User: The target is a DNA-directed RNA polymerase subunit from Solanum: MYLKSQLSWNVIIPAENLDVEGLMLQKAIVIRLLDDFASKKASKNLGYFMALTTLERIGEGKVREHTGDVLFPVGFSCITFKIFRGEILEGVVDKILKHGVFLRCGPTDKVYLSHQKMADYKYVPGENPIFMNEKMSRIEKDTVVRFIVVGARYVEAEKEFQAVVSLEGDYLGPISQNAV

The starting minibinder is: SDDDEETEEDEGLPPEQRRKYRTLLRLISAIFRTLKAIEENPGKDEELEKKLEKIIEAIEDMIDLIQ

Where do they meet?

Reply: Two binder helices lie across the target's strands and nearby loops. The first sets I28 against target G151, Q162 and V164, and F32 against a patch including target F102 and Y112. The second reaches target H99, S114, Q116 and K117. All structures and effects here are computed, not measured. Each mutant is compared with the parent, the best design so far.

User: If I28V goes into the binder, is the complex more or less stable?

Reply: About equally stable, as predicted, so the parent stays. Valine keeps isoleucine's branched, nonpolar character, which may be enough beside target G151, Q162 and V164, though its placement is uncertain.

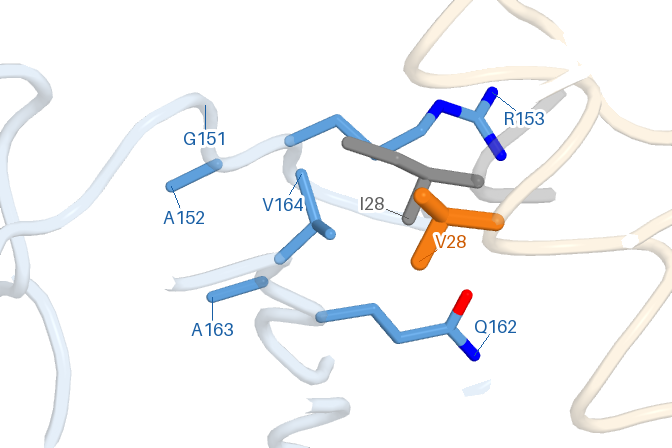
I28V beside target G151, Q162 and V164, with the old side chain gray, the new one orange and target residues blue. Only one of the repeated predictions is pictured each time, with dashes for its possible hydrogen bonds; the text goes by what most predictions agree on, which may be fewer bonds.

User: Is Y21F+S29N an upgrade over the parent?

Reply: No, it's a predicted downgrade. In the first helix, Y21 hydrogen-bonds to the backbone of target A152, and S29 touches target R153. Phenylalanine lacks that bonding hydroxyl and asparagine adds bulk, but the mutant has no reliable pose, and either change could be responsible.

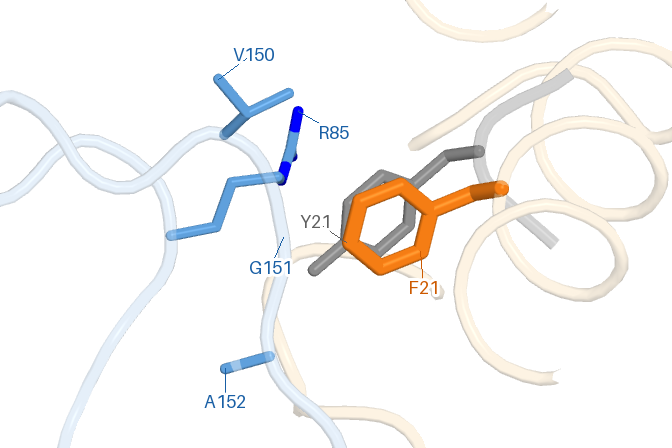
Y21F near target R85, G151 and A152.

User: Does I28H damage the interface?

Reply: Yes, predicted binding suffers. The pose is uncertain, but a polar ring plausibly fits poorly where isoleucine meets target G151 and V164.

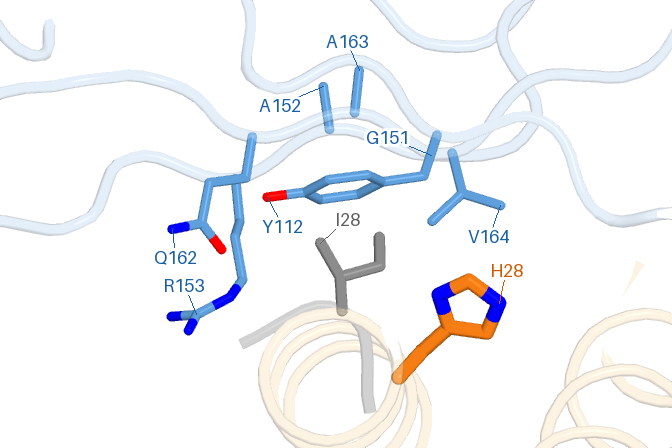
I28H among target G151, Q162 and V164.

User: Classify the effect of E60D on binding as increased, decreased, or unchanged.

Reply: Increased, by a large predicted margin, and this mutant becomes the parent. On the second helix, E60 hydrogen-bonds to target S114 and touches Q116. Aspartate keeps both interactions and adds packing and a backbone hydrogen bond with target K117. The shorter acid may let the helix settle closer to that loop.

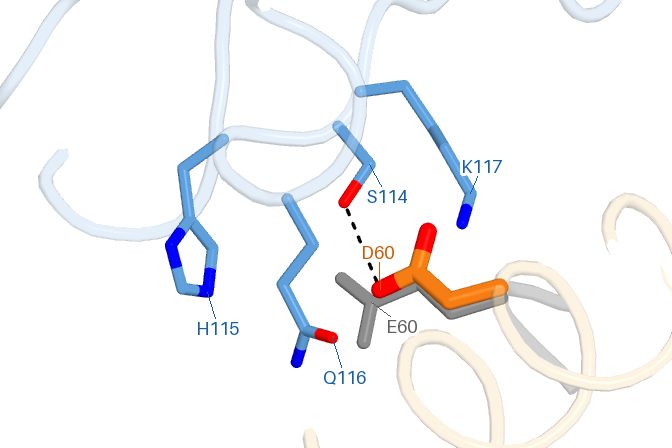
E60D beside target S114, Q116 and K117.

User: Does F32E make this a weaker binder?

Reply: Yes, far weaker in the prediction. F32 lies against target F102, K110, Y112 and Q162. The mutant cannot be placed reliably, but trading a broad ring for a charge probably sacrifices packing on this partly aromatic patch.

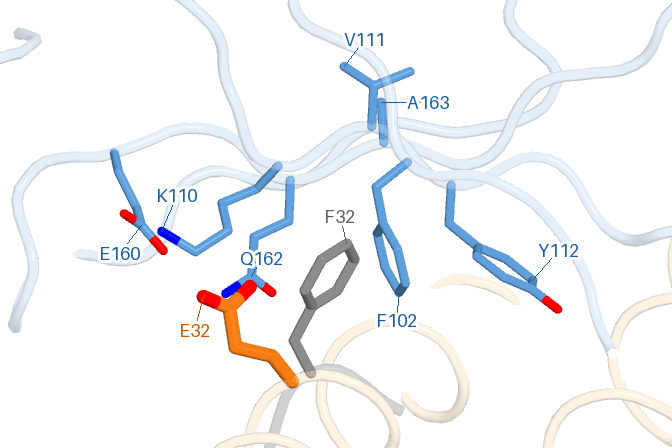
F32E laid onto the earlier design's pose, near target F102, K110 and Y112.

User: With I28T, is the complex more or less stable?

Reply: Much less stable, as modelled. Isoleucine contacts target G151, R153, Q162 and V164, whereas threonine only grazes A163 and V164. The binder shifts, and its L24 leaves target V150. Threonine is about valine's size, so polarity is the likely problem, although the valine mutant has a different parent.

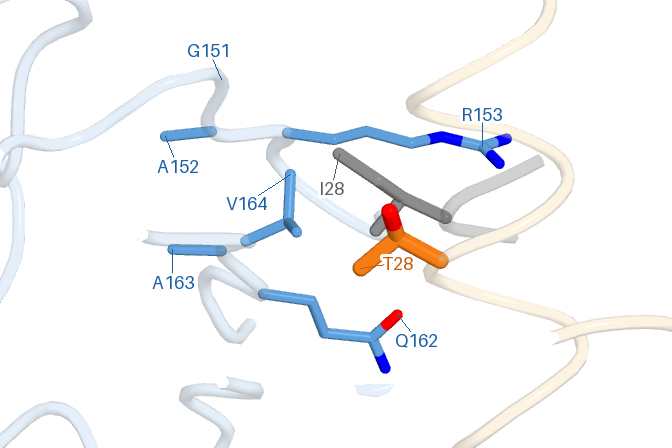
I28T near target G151, A163 and V164.

User: Is E9W+L24S an upgrade?

Reply: No, it's a steep predicted downgrade. The binder's loop residue E9 forms a salt bridge with target R85, and its first-helix L24 rests on target V150. The mutations remove both the charge and the nonpolar side chain; their effects cannot be separated, and the new pose is unclear.

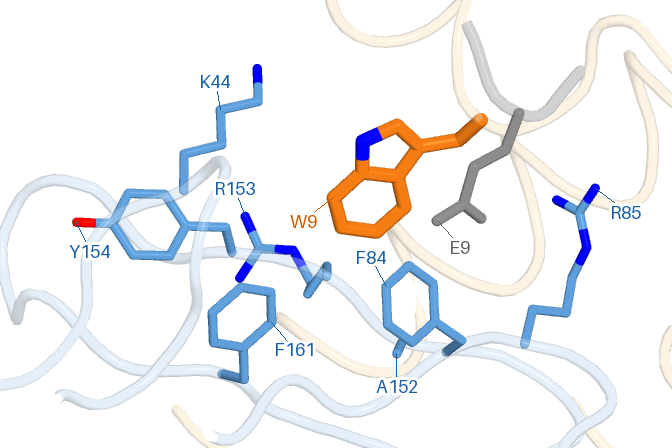
E9W laid onto the earlier design's pose, near target F84, R85 and Y154.

User: Can you tell me whether S29G damages the interface?

Reply: No, it's expected to benefit binding, and it joins E60D in the parent. Serine presses on target R153, while glycine only brushes R153 and Q162. Binder L25 gains contact with target A152 and a backbone hydrogen bond to R153. Removing the side chain may let the helix approach this strand, even though binder R33 now sits near the like-charged R153.

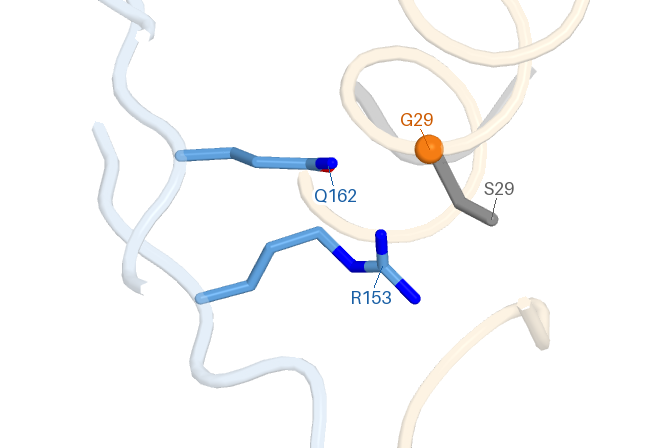
S29G beside target R153 and Q162.

User: Is binding increased, decreased, or unchanged with E9L?

Reply: Decreased, by prediction. E9 lies against target F84 and R85 and hydrogen-bonds with R85, while leucine finds no lasting contact. Binder D10 also loses its salt bridge to R85, suggesting that E9 holds the loop in place.

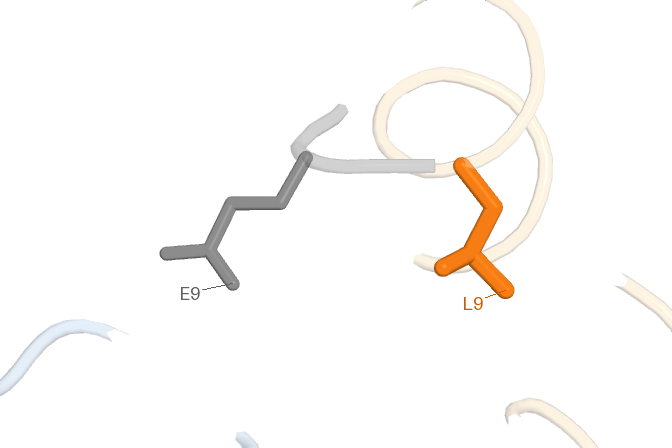
E9L with the old binder laid onto the new pose, and no target residue close enough to draw.

User: Might I28Q make the binder weaker?

Reply: Yes, it's predicted to be much weaker. No dependable pose emerges, but flexible, polar glutamine seems a poor substitute for compact hydrocarbon against target G151 and V164.

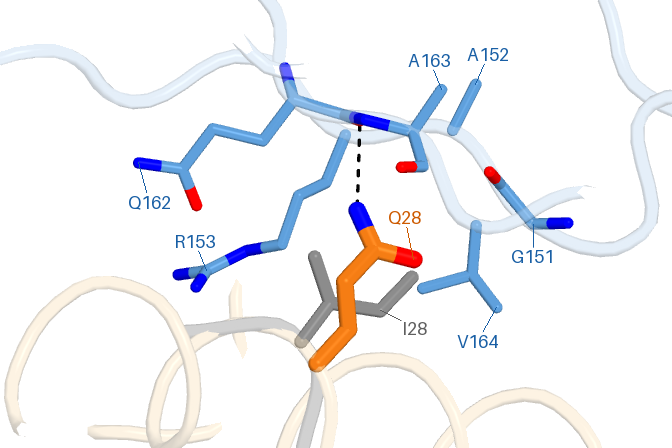
I28Q among target G151, R153, Q162 and V164.

User: If T7L+E9M goes in, is the complex more or less stable?

Reply: Less stable, as computed. In the binder's loop, T7 only skims target R85, and L7 gains packing on target R153. However, M9 loses glutamate's hold on target F84 and R85, and binder D10 loses its salt bridge. This resembles E9L, though the contribution of T7L is unknown.

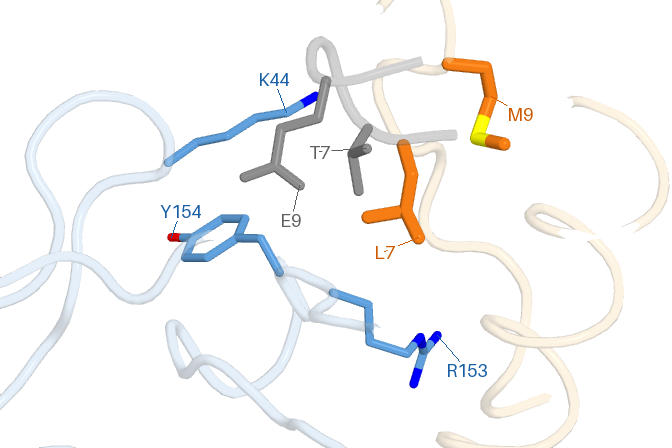
T7L+E9M with the old binder laid onto the new pose, near target K44, R153 and Y154.

User: Is L35A+D60W an upgrade over the parent?

Reply: No, it's a large predicted downgrade. First-helix position 35 still touches target F102. W60 lies on target K117, V150 and V164 but lacks aspartate's hydrogen bonds to S114 and K117. The binder shifts and loses bonds to target R85. Tryptophan's bulk may drive that, but neither mutation is tested alone.

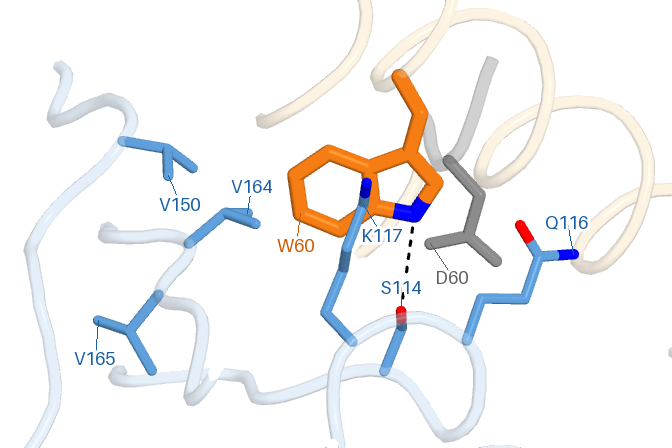
D60W near target S114, K117, V150 and V164.

User: Does F32L harm the interface?

Reply: Yes, predicted binding suffers badly. F32 spans target F102, K110, V111, Y112 and Q162, and the mutant has no trustworthy pose. Since leucine is also nonpolar, the ring's size and flatness probably matter.

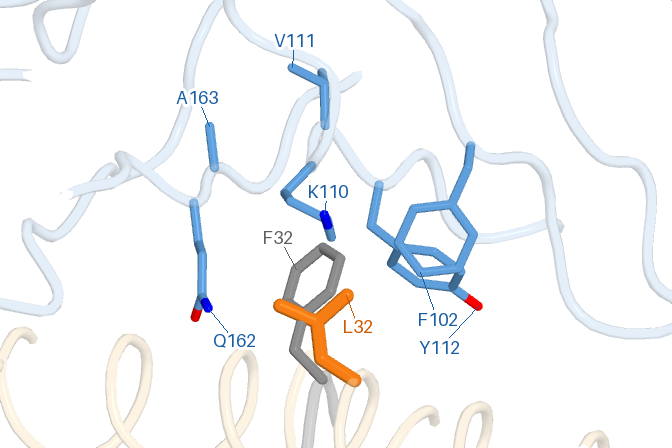
F32L beside target F102, V111 and Y112.

User: How would you classify the effect of L52Y on binding?

Reply: Decreased, in the prediction. On the second helix, tyrosine keeps leucine's contact with target H99 and adds a hydrogen bond to target Y112. Elsewhere, binder E9 and D10 lose interactions with target R85, which may outweigh the new bond.

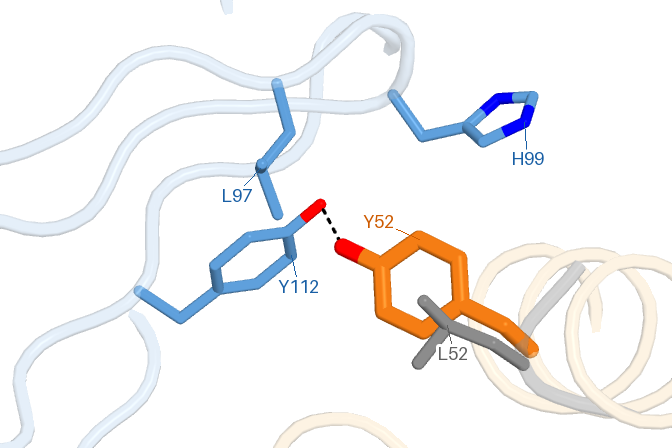
L52Y near target L97, H99 and Y112.

User: Does Y21F alone make this a weaker binder?

Reply: Yes, a weaker one, as modelled. Both rings rest on target R85, and in this parent Y21 shows no hydrogen bond to target A152, so the contacts don't explain the loss.

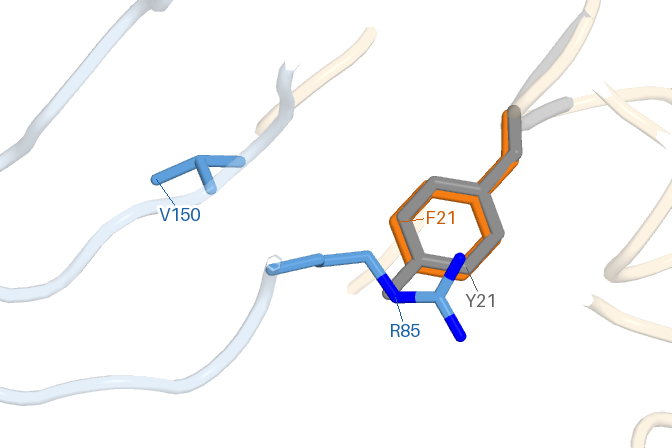
Y21F beside target R85 and V150.

User: Would E9V+I28Y leave the complex more or less stable?

Reply: Far less stable, by prediction. V9 lets go of target F84 and R85. Y28 hydrogen-bonds to the backbone of target V150 but gives up isoleucine's contacts with R153, Q162 and V164, and the binder shifts. A released loop and an oversized ring could both contribute.

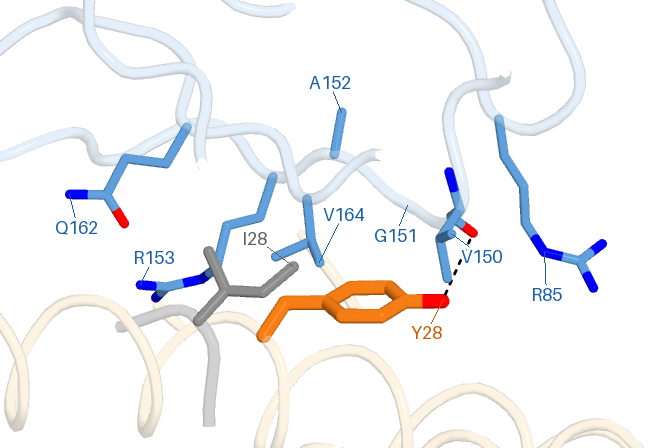
I28Y near target V150, G151 and V164.

User: Is L25V an upgrade?

Reply: No, it's a predicted sideways move, so the parent stays. On the first helix, valine still touches target R153 but loses leucine's backbone hydrogen bond there and its contact with target A152. Binder I28 picks up A152, perhaps compensating.

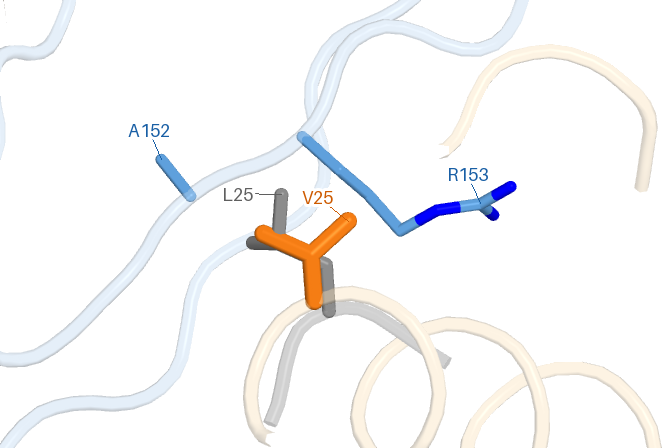
L25V beside target A152 and R153.

User: Can you tell me whether L25R+L35H damages the interface?

Reply: No, it's expected to benefit binding, and both mutations are kept. R25 retains the packing and backbone hydrogen bond with target R153, while H35, like leucine, touches target F102. R25 also loses target A152 and approaches the like-charged R85. These contacts don't explain the gain, and neither mutation can be credited alone.

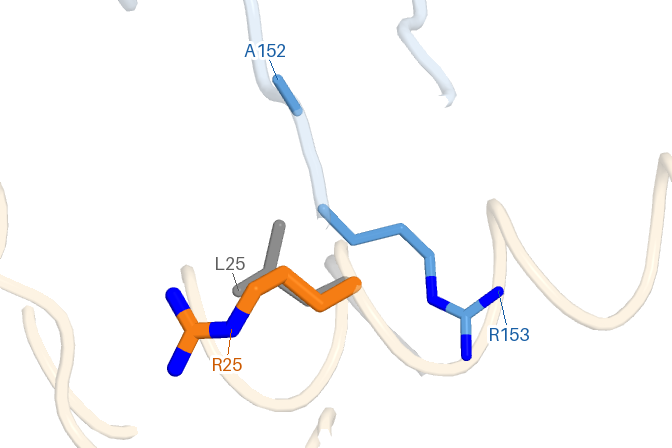
L25R beside target A152 and R153.

User: Which design ranks highest overall?

Reply: The one carrying L25R+S29G+L35H+E60D: SDDDEETEEDEGLPPEQRRKYRTLRRLIGAIFRTHKAIEENPGKDEELEKKLEKIIEAIDDMIDLIQ

Its predicted binding is far better than the starting design's, and its interface is modelled with confidence.

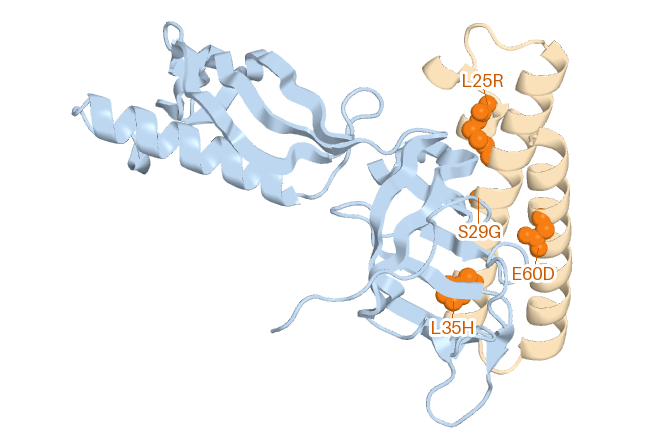
The whole final complex, with the target pale blue, the binder pale orange and side chains that differ from the start as orange spheres.

User: What does this target want from a binder?

Reply: The predictions favor a nonpolar center on the first helix: a compact, branched side chain at 28 against target G151 and V164, and phenylalanine at 32 against target F102 and Y112. Nearby, they prefer glycine over serine at 29, tyrosine over phenylalanine at 21, and R25 with H35 as a pair.

At the edges they favor acids: binder D60 hydrogen-bonding to target S114 and K117, and binder E9 holding its loop against target F84 and R85.

They disfavor polar or bulky residues at 28, leucine or glutamate at 32, nonpolar replacements at 9, and tyrosine at 52, where an extra hydrogen bond comes with lost contacts elsewhere.